# Designing a minibinder for the strand surface of a secreted protein

The binder covers a surface made mostly of β-strands, bordered by loops and a little helix, on a target known here only as "Secreted protein" (the sequence may be a single domain of it). The strands offer backbone groups for hydrogen bonding, alongside hydrophobic side chains and scattered charges.

Target sequence: MTLNVGQRVRLAADLRLAGQVTPAGEPPEETGAFAASLALAAGIEGTVERVDEHHRQQSHEVREYLRLKSLLDDFGHQMPSASRKQLEEQVGALEEQWVAYQRRMHRVTVRVRLDNGFVLDDAPEEAFASA

Starting minibinder, 65 residues: GSRRRGAVRPVPLSERSDLPEVEVTIRAPGRSHREQIRRLEEFAEDHPDGVEVEWEIDPDEEEEE

Here is the predicted structure of the unmutated complex.
Amino acid sequence: MTLNVGQRVRLAADLRLAGQVTPAGEPPEETGAFAASLALAAGIEGTVERVDEHHRQQSHEVREYLRLKSLLDDFGHQMPSASRKQLEEQVGALEEQWVAYQRRMHRVTVRVRLDNGFVLDDAPEEAFASA
Amino acid sequence: GSRRRGAVRPVPLSERSDLPEVEVTIRAPGRSHREQIRRLEEFAEDHPDGVEVEWEIDPDEEEEE
Repeated sequence: MTLNVGQRVRLAADLRLAGQVTPAGEPPEETGAFAASLALAAGIEGTVERVDEHHRQQSHEVREYLRLKSLLDDFGHQMPSASRKQLEEQVGALEEQWVAYQRRMHRVTVRVRLDNGFVLDDAPEEAFASA
Repeated sequence: GSRRRGAVRPVPLSERSDLPEVEVTIRAPGRSHREQIRRLEEFAEDHPDGVEVEWEIDPDEEEEE
């Protein structure tokens, strides 16, 4: 579902928002923020103020993960046990970078101003639905 | 009769371990952690069934103990 600037939205599901609370303006990291967690029920309303599309290119590490994973999947059963285990270790060492890439490779984030004046920034568009 | 029981009470949002977690930046009015926390508490008070909040503050900034 594509969200647009000015669109009325509501929280699509009960969820927990975790992150940093910042004041208006650009505070220093240490002095201007504190950690918070907000458990919000579905249906809380706001207005979209900004929509950002993020397209992340594959890093060298992501490309290497995919190459080694394919090699393991296609030929692992034909490898000597020691070689297969070493390849599995190499694939595992890159897994975190693959997971991080998958999470961010094509994503849309929004800024939503809630009716009470709080702003949820850099939020995934999937957290909201049309009001 | 004396056997009537209330319905199952809703579980507070903060006790629900099944809530998906989403990382965001929350921008709050206020120039100090104290004022921002007051506004978070106000948010929860205005939505008693729909907002619960937790936060951490630096104990050196306040005499909270």

All structures and binding outcomes here come from computation rather than measurement. Each mutant is built on, and compared with, the working design, meaning the best one so far. Replacements are always in the binder.

## 1. V22M and Q36M

With V22M and Q36M, computed binding goes up. Binder M22 keeps valine's backbone hydrogen bonds and its contact with target P124, while trading target L17 for L15 and A127. On the first helix, M36 stays against target F34 and adds T22 and P23. Flexible, nonpolar methionines plausibly cover these patches better, though their contributions cannot be separated. Both are carried forward.

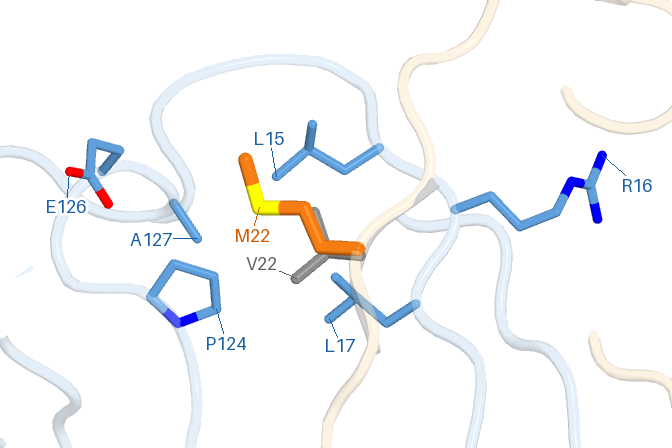
V22M among target L15, L17, P124 and A127, with the old side chain gray, the new one orange and target residues blue. Throughout, dashed lines are the polar contacts of just the one model drawn; the text counts only contacts that most of the models share.

## 2. M22V and F43A

M22V with F43A makes predicted binding much weaker. The restored valine no longer reaches target A127. At binder position 43, alanine still meets target N116 and F118 but gives up L38, L40 and L114. Removing the ring probably leaves that hydrophobic patch poorly filled, although the reversion may also contribute.

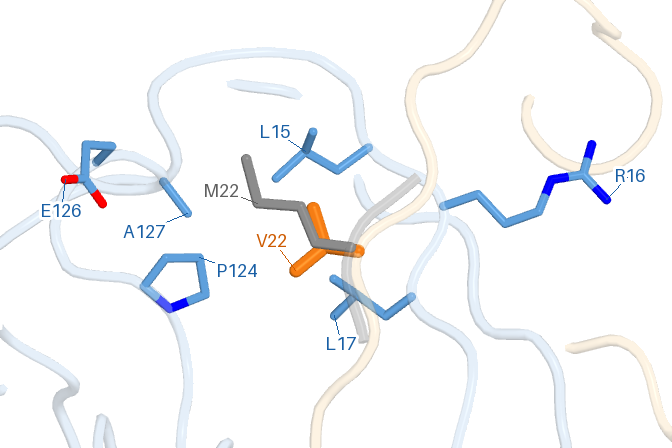
M22V beside target L15, L17, P124 and A127.

## 3. A28T, R39E and E56D

The predicted effect of A28T, R39E and E56D is negative. Binder T28 gains target V21, E39 remains on target F118, and D56 adds hydrogen bonding to the backbone of target A35. Elsewhere, binder I37 leaves target F34. Placing a hydroxyl and a carboxylate near hydrophobic side chains may cost more than the new contacts repay.

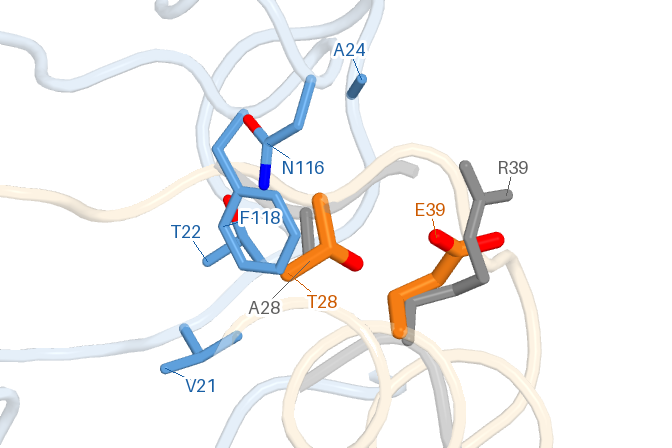
A28T and R39E with target V21, N116 and F118.

## 4. R16W, I26M and I57K

Combining R16W, I26M and I57K sends computed binding sharply down. Tryptophan touches target A39 but forfeits the salt bridge to target D14, and lysine only grazes target F34, where isoleucine rested. Binder M26 reaches further, to target L17, F118 and L120, yet loses backbone pairing with target Q20. The extra hydrophobic contact apparently cannot offset these losses.

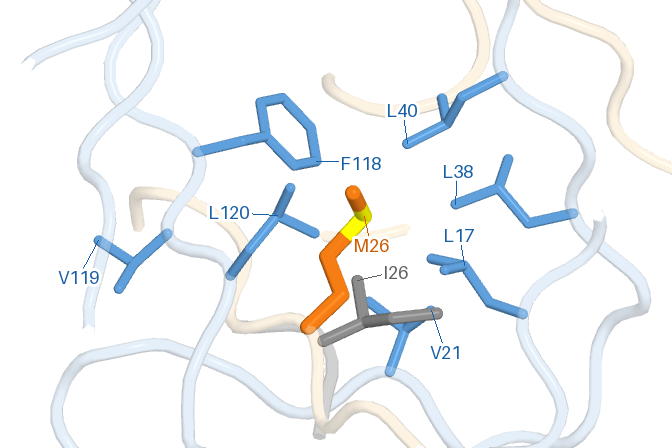
I26M among target L17, V21, L38, F118 and L120.

## 5. L19R and E54S

L19R and E54S are predicted to weaken binding. Leucine 19 lies against target D14, whereas arginine finds no lasting partner, and binder R16 loses its salt bridge to that aspartate. Binder S54 preserves the backbone bond to target S37. A disturbed binder loop is one possible cause; a positive charge placed near an acid need not pair with it.

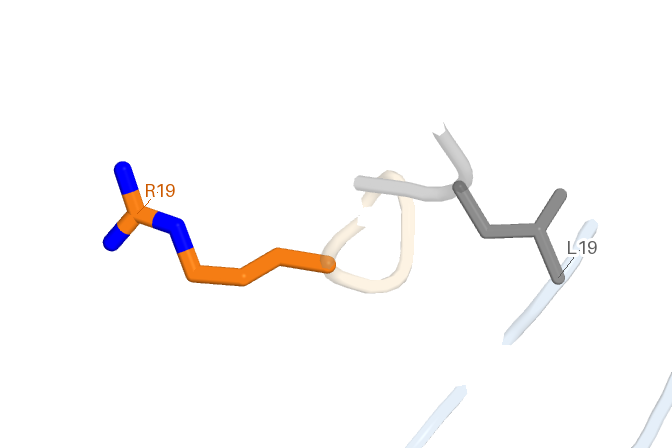
L19R, with the old binder overlaid on the new pose and no target residue near enough to draw.

## 6. A28I, F43W and E61L

The mutant carrying A28I, F43W and E61L is more likely to bind, by the model. Binder I28 adds target V21 while keeping its backbone bonds. W43 sits on target L40, L114 and F118, though it lacks phenylalanine's contacts with L38 and N116, and binder L61 settles against target G32. Greater nonpolar burial may explain the gain. All three replacements enter the working design.

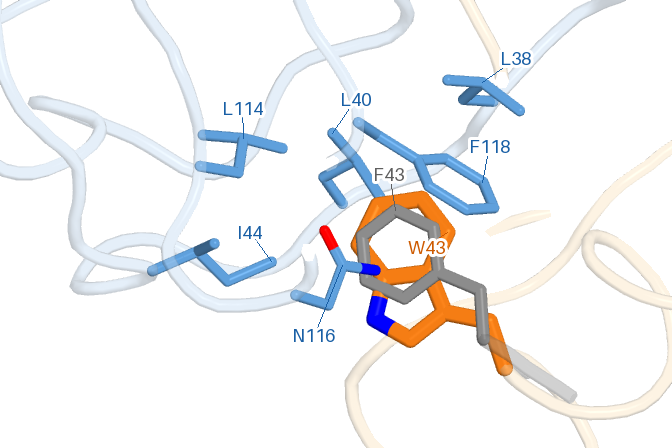
F43W with target L38, L40, L114, N116 and F118.

## 7. E23P, W43F and L61E

After E23P, W43F and L61E, predicted binding is far weaker. Binder E61 lets go of target G32, but F43 touches a wider set of residues than tryptophan does, so breadth of contact is a poor guide here. Position 23 hardly meets the target in either form. Proline there removes a backbone NH and could distort the binder's first strand.

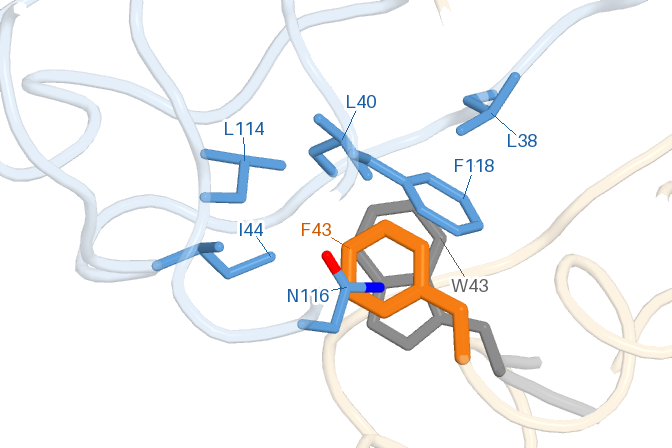
W43F with target L38, L40, I44, L114 and F118.

## 8. G30V, M36F and I57V

G30V, M36F and I57V have a strongly negative predicted effect. Binder V30 gains target P23, while F36 exchanges that proline for target V21. The shorter V57 loses target F34, and binder I28 loses its backbone bond to target T22. Stiffer residues at 30 and 36 may shift the neighboring strand just as coverage of the target's ring thins.

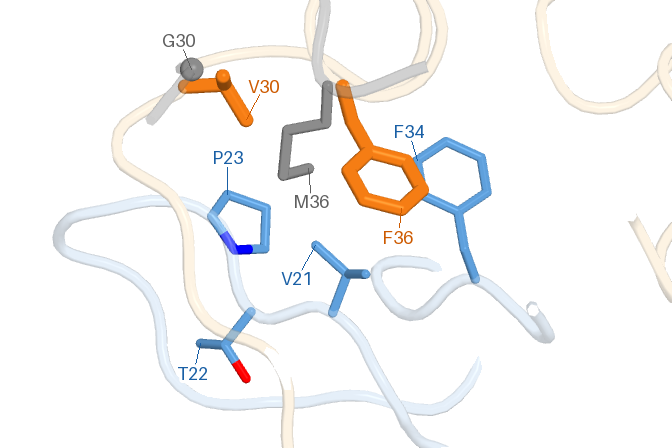
M36F and G30V near target V21, T22, P23 and F34.

## 9. E21W, R27H and W43I

With E21W, R27H and W43I, the model finds binding much less likely. It cannot place this mutant reliably, so only the old contacts can be read: binder E21 against target R16, R27 in a salt bridge with target D121, and W43 on the patch around target F118. Losing the charge pair and the large ring are plausible but unproven causes.

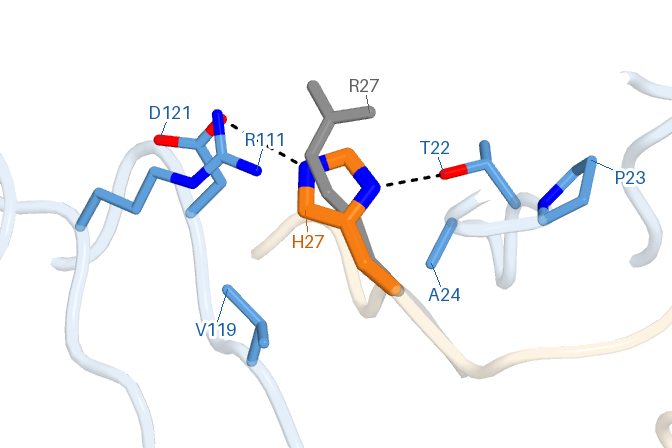
R27H with target R111, V119 and D121.

## 10. V24T, R27Y and I37M

Computed binding falls steeply with V24T, R27Y and I37M. Tyrosine lies across target T22, A24, V119 and D121 but cannot form arginine's salt bridge. Binder T24 loses target A123, and its backbone pairing moves from target A18 to Q20. M37 retains target F34. The missing charge and altered strand pairing seem the likeliest explanations.

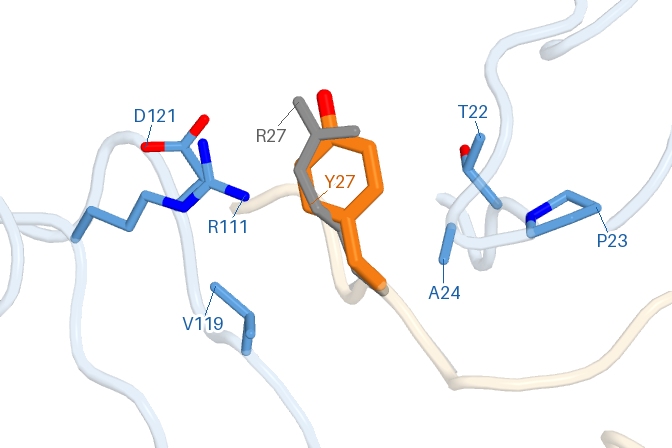
R27Y beside target T22, A24, V119 and D121.

## 11. L13V, I28V and R39K

L13V, I28V and R39K are predicted to weaken binding greatly. Binder positions 28 and 39 keep their partners. The clearest difference is in the binder's loop, where L13 spans target D14, A39, L40 and A41 but valine reaches only A39. Leucine's extra length may matter here, conservative as these replacements look.

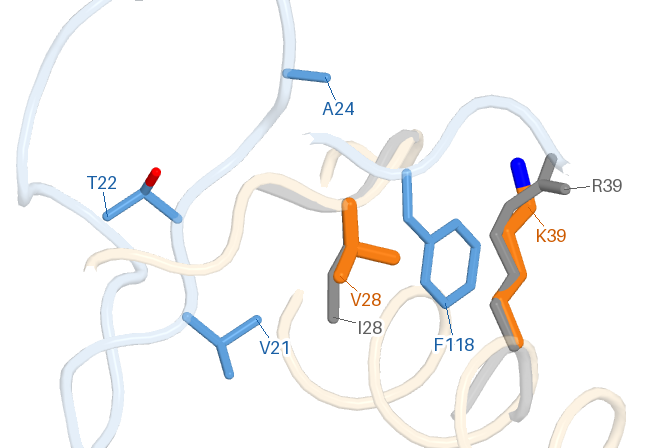
I28V and R39K with target V21, T22, A24 and F118.

## 12. S2P and E62L

S2P together with E62L gives stronger predicted binding. Neither new residue holds a stable contact with the target, and the old glutamate only brushes target T31 and G32. Elsewhere, binder L19 gains target R16 and binder W55 loses target F34. These contacts do not explain the improvement. Both replacements join the working design.

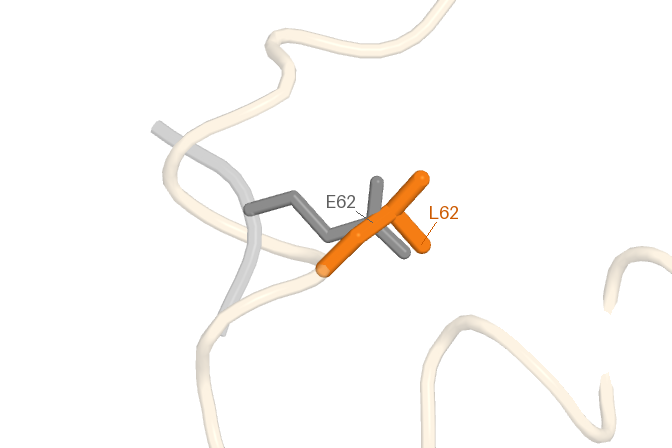
E62L, with the old binder superimposed on the new pose and no target residue within drawing range.

## 13. L40I and E54Q

For L40I and E54Q, the predicted effect is large and negative. Binder I40 still meets target F118, and Q54 even adds a hydrogen bond to target R16. However, binder E56 and D58 lose their backbone bonds to target A35 and A33. A β-branched residue in the helix might disturb the fold enough to loosen this pairing, though the glutamine could share responsibility.

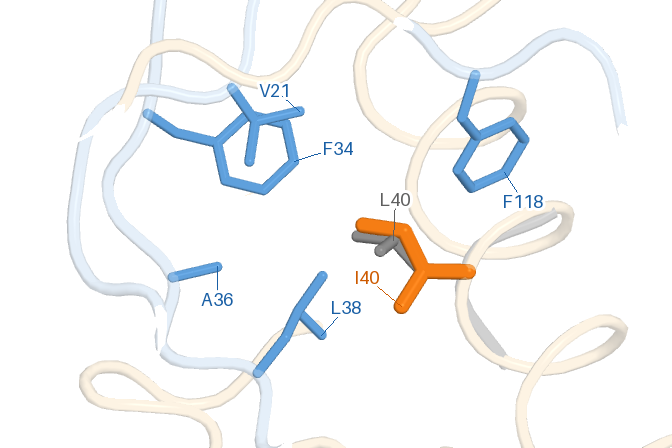
L40I among target V21, F34, A36, L38 and F118.

## 14. V51M and E54H

V51M and E54H lower computed binding substantially. Methionine stays on target L40, and histidine maintains the backbone bond to target S37. Farther away, binder L19 and D58 lose packing against target R16 and A33, respectively. Such modest changes leave the size of the drop unexplained.

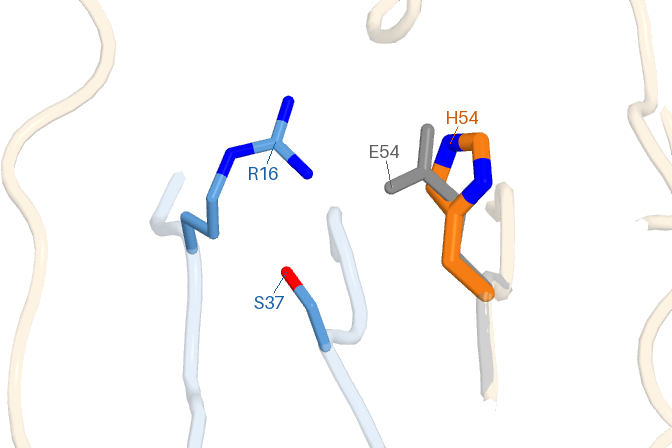
E54H next to target R16 and S37.

## 15. E52V and E54D

Predicted binding is about the same with E52V and E54D. These binder positions bond to target A39 and S37 through the backbone, and both bonds survive. That may explain the tolerance, but it does not make position 54 freely replaceable, since the weaker mutants there also keep its bond. The working design stays as it is.

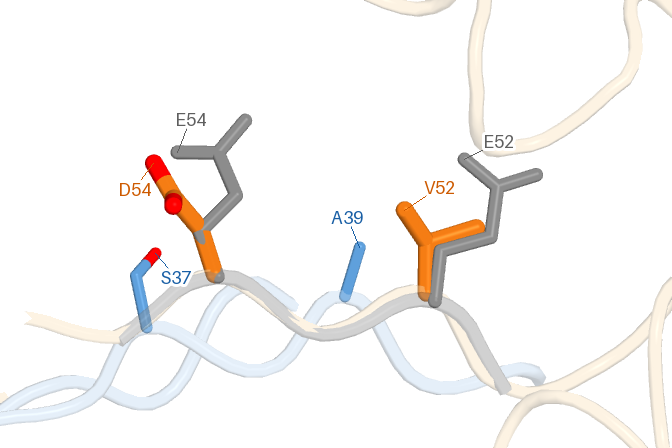
E52V and E54D alongside target S37 and A39.

## 16. P10S and I28A

P10S and I28A leave computed binding essentially unchanged. Binder position 10 has no persistent target partner either way. Alanine 28 gives up target V21 but retains F118 and the backbone bonds to T22 and A24. This suggests that isoleucine is dispensable and that mutant 6 may owe more to its other replacements. Neither change is kept.

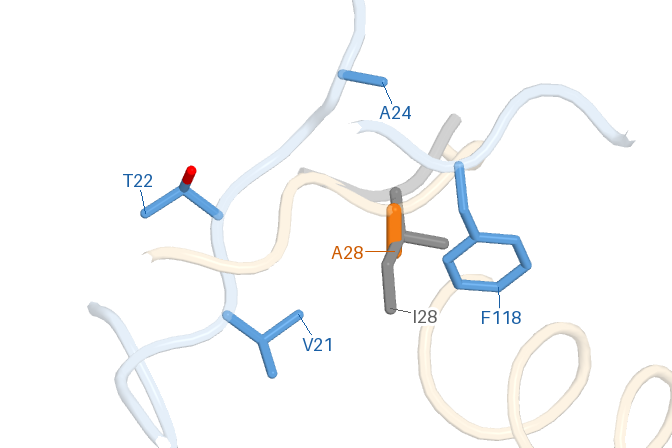
I28A with target V21, T22, A24 and F118.

## 17. M36R and I57A

M36R and I57A make the design far less likely to bind, by the model. Arginine still touches target P23 and F34, but brings a charge to a nonpolar spot. Alanine 57 falls short of target F34, and binder V24 loses backbone pairing with target A18. As with K57 and V57, uncovering the target's ring may contribute, although position 57 never changes alone.

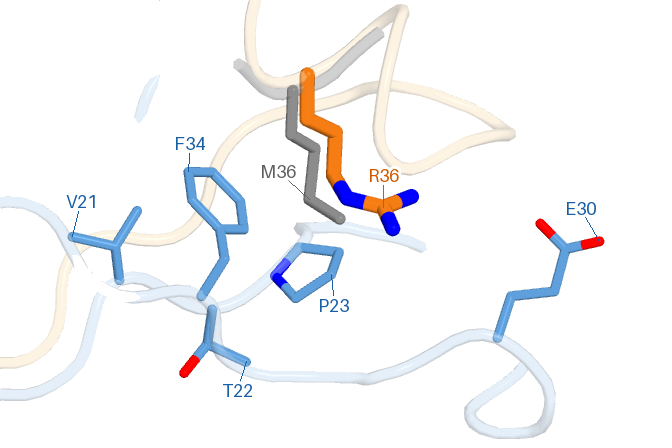
M36R near target P23, E30 and F34.

## 18. G50M and V53R

Predicted binding is much weaker with G50M and V53R. Methionine adds packing against target A41, G43 and I44. Arginine, though, abandons valine's contact with target L38, while binder L40 loses target F118 and binder E56 unpairs from target A35. A long, charged side chain probably fits badly in this hydrophobic part of the interface.

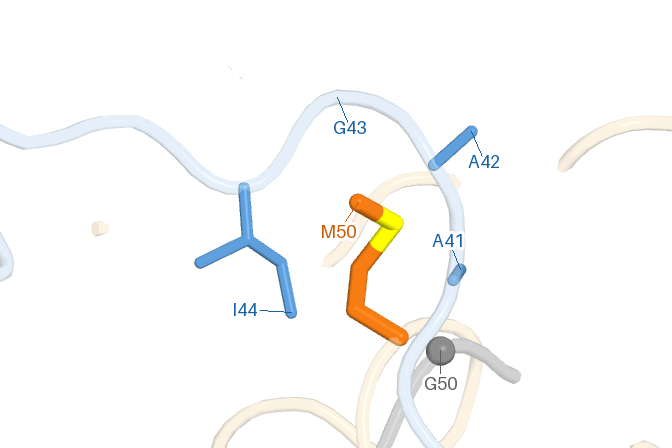
G50M beside target A41, A42, G43 and I44.

## 19. L19V and P20I

With L19V and P20I, computed binding goes down markedly. Locally the contacts grow: valine adds target L15, and isoleucine adds target A13 and a backbone bond to D14. Elsewhere, binder I26 loses target A36 and binder D58 detaches from target A33. Proline may help hold the loop in shape, but the contacts give no clear explanation.

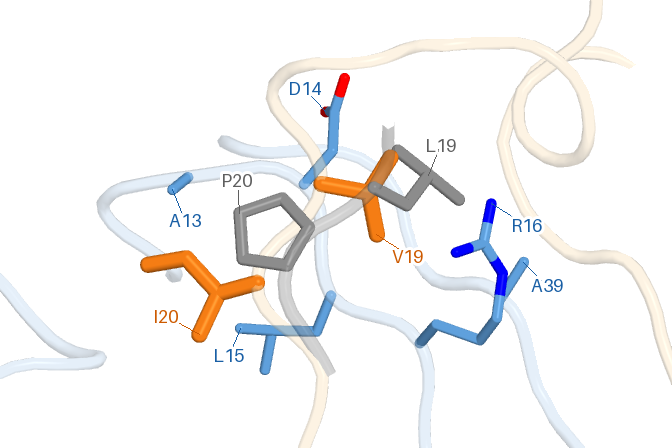
P20I and L19V with target A13, D14, L15 and R16.

## What this target wants from a binder

The best design overall is mutant 12, whose predicted binding is far stronger than that of the start. It carries S2P, V22M, A28I, Q36M, F43W, E61L and E62L.

Final sequence: GPRRRGAVRPVPLSERSDLPEMEVTIRIPGRSHREMIRRLEEWAEDHPDGVEVEWEIDPDLLEEE

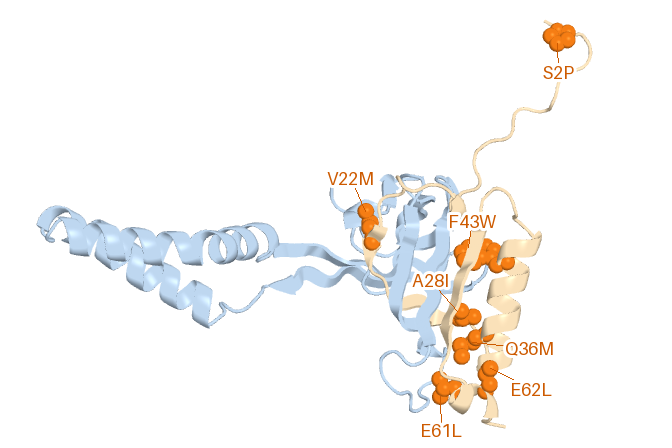
The final complex, with the target pale blue, the binder pale orange and side chains that differ from the start as orange spheres.

The predictions favor a binder that pairs its backbone with the target's strands, through binder positions 20–28 and 50–58, and covers the adjacent hydrophobic patches. Because every mutant combines replacements, preferences at single positions remain inferences.

The favored side chains are a large aromatic at binder 43 for target L40, L114 and F118, methionine at 22 for target L15, P124 and A127, and methionine at 36 with isoleucines at 37 and 57 around target F34. Binder I26 and V53 cover target L38, while leucine suits positions 13 and 40. Arginines at binder 16 and 27 supply salt bridges to target D14 and D121.

The predictions argue against shrinking binder 13, 43 or 57, putting charge at 36 or 53, removing either salt bridge, or placing proline in the first strand. They also tend to disfavor new side-chain contacts that come at the expense of existing backbone pairing.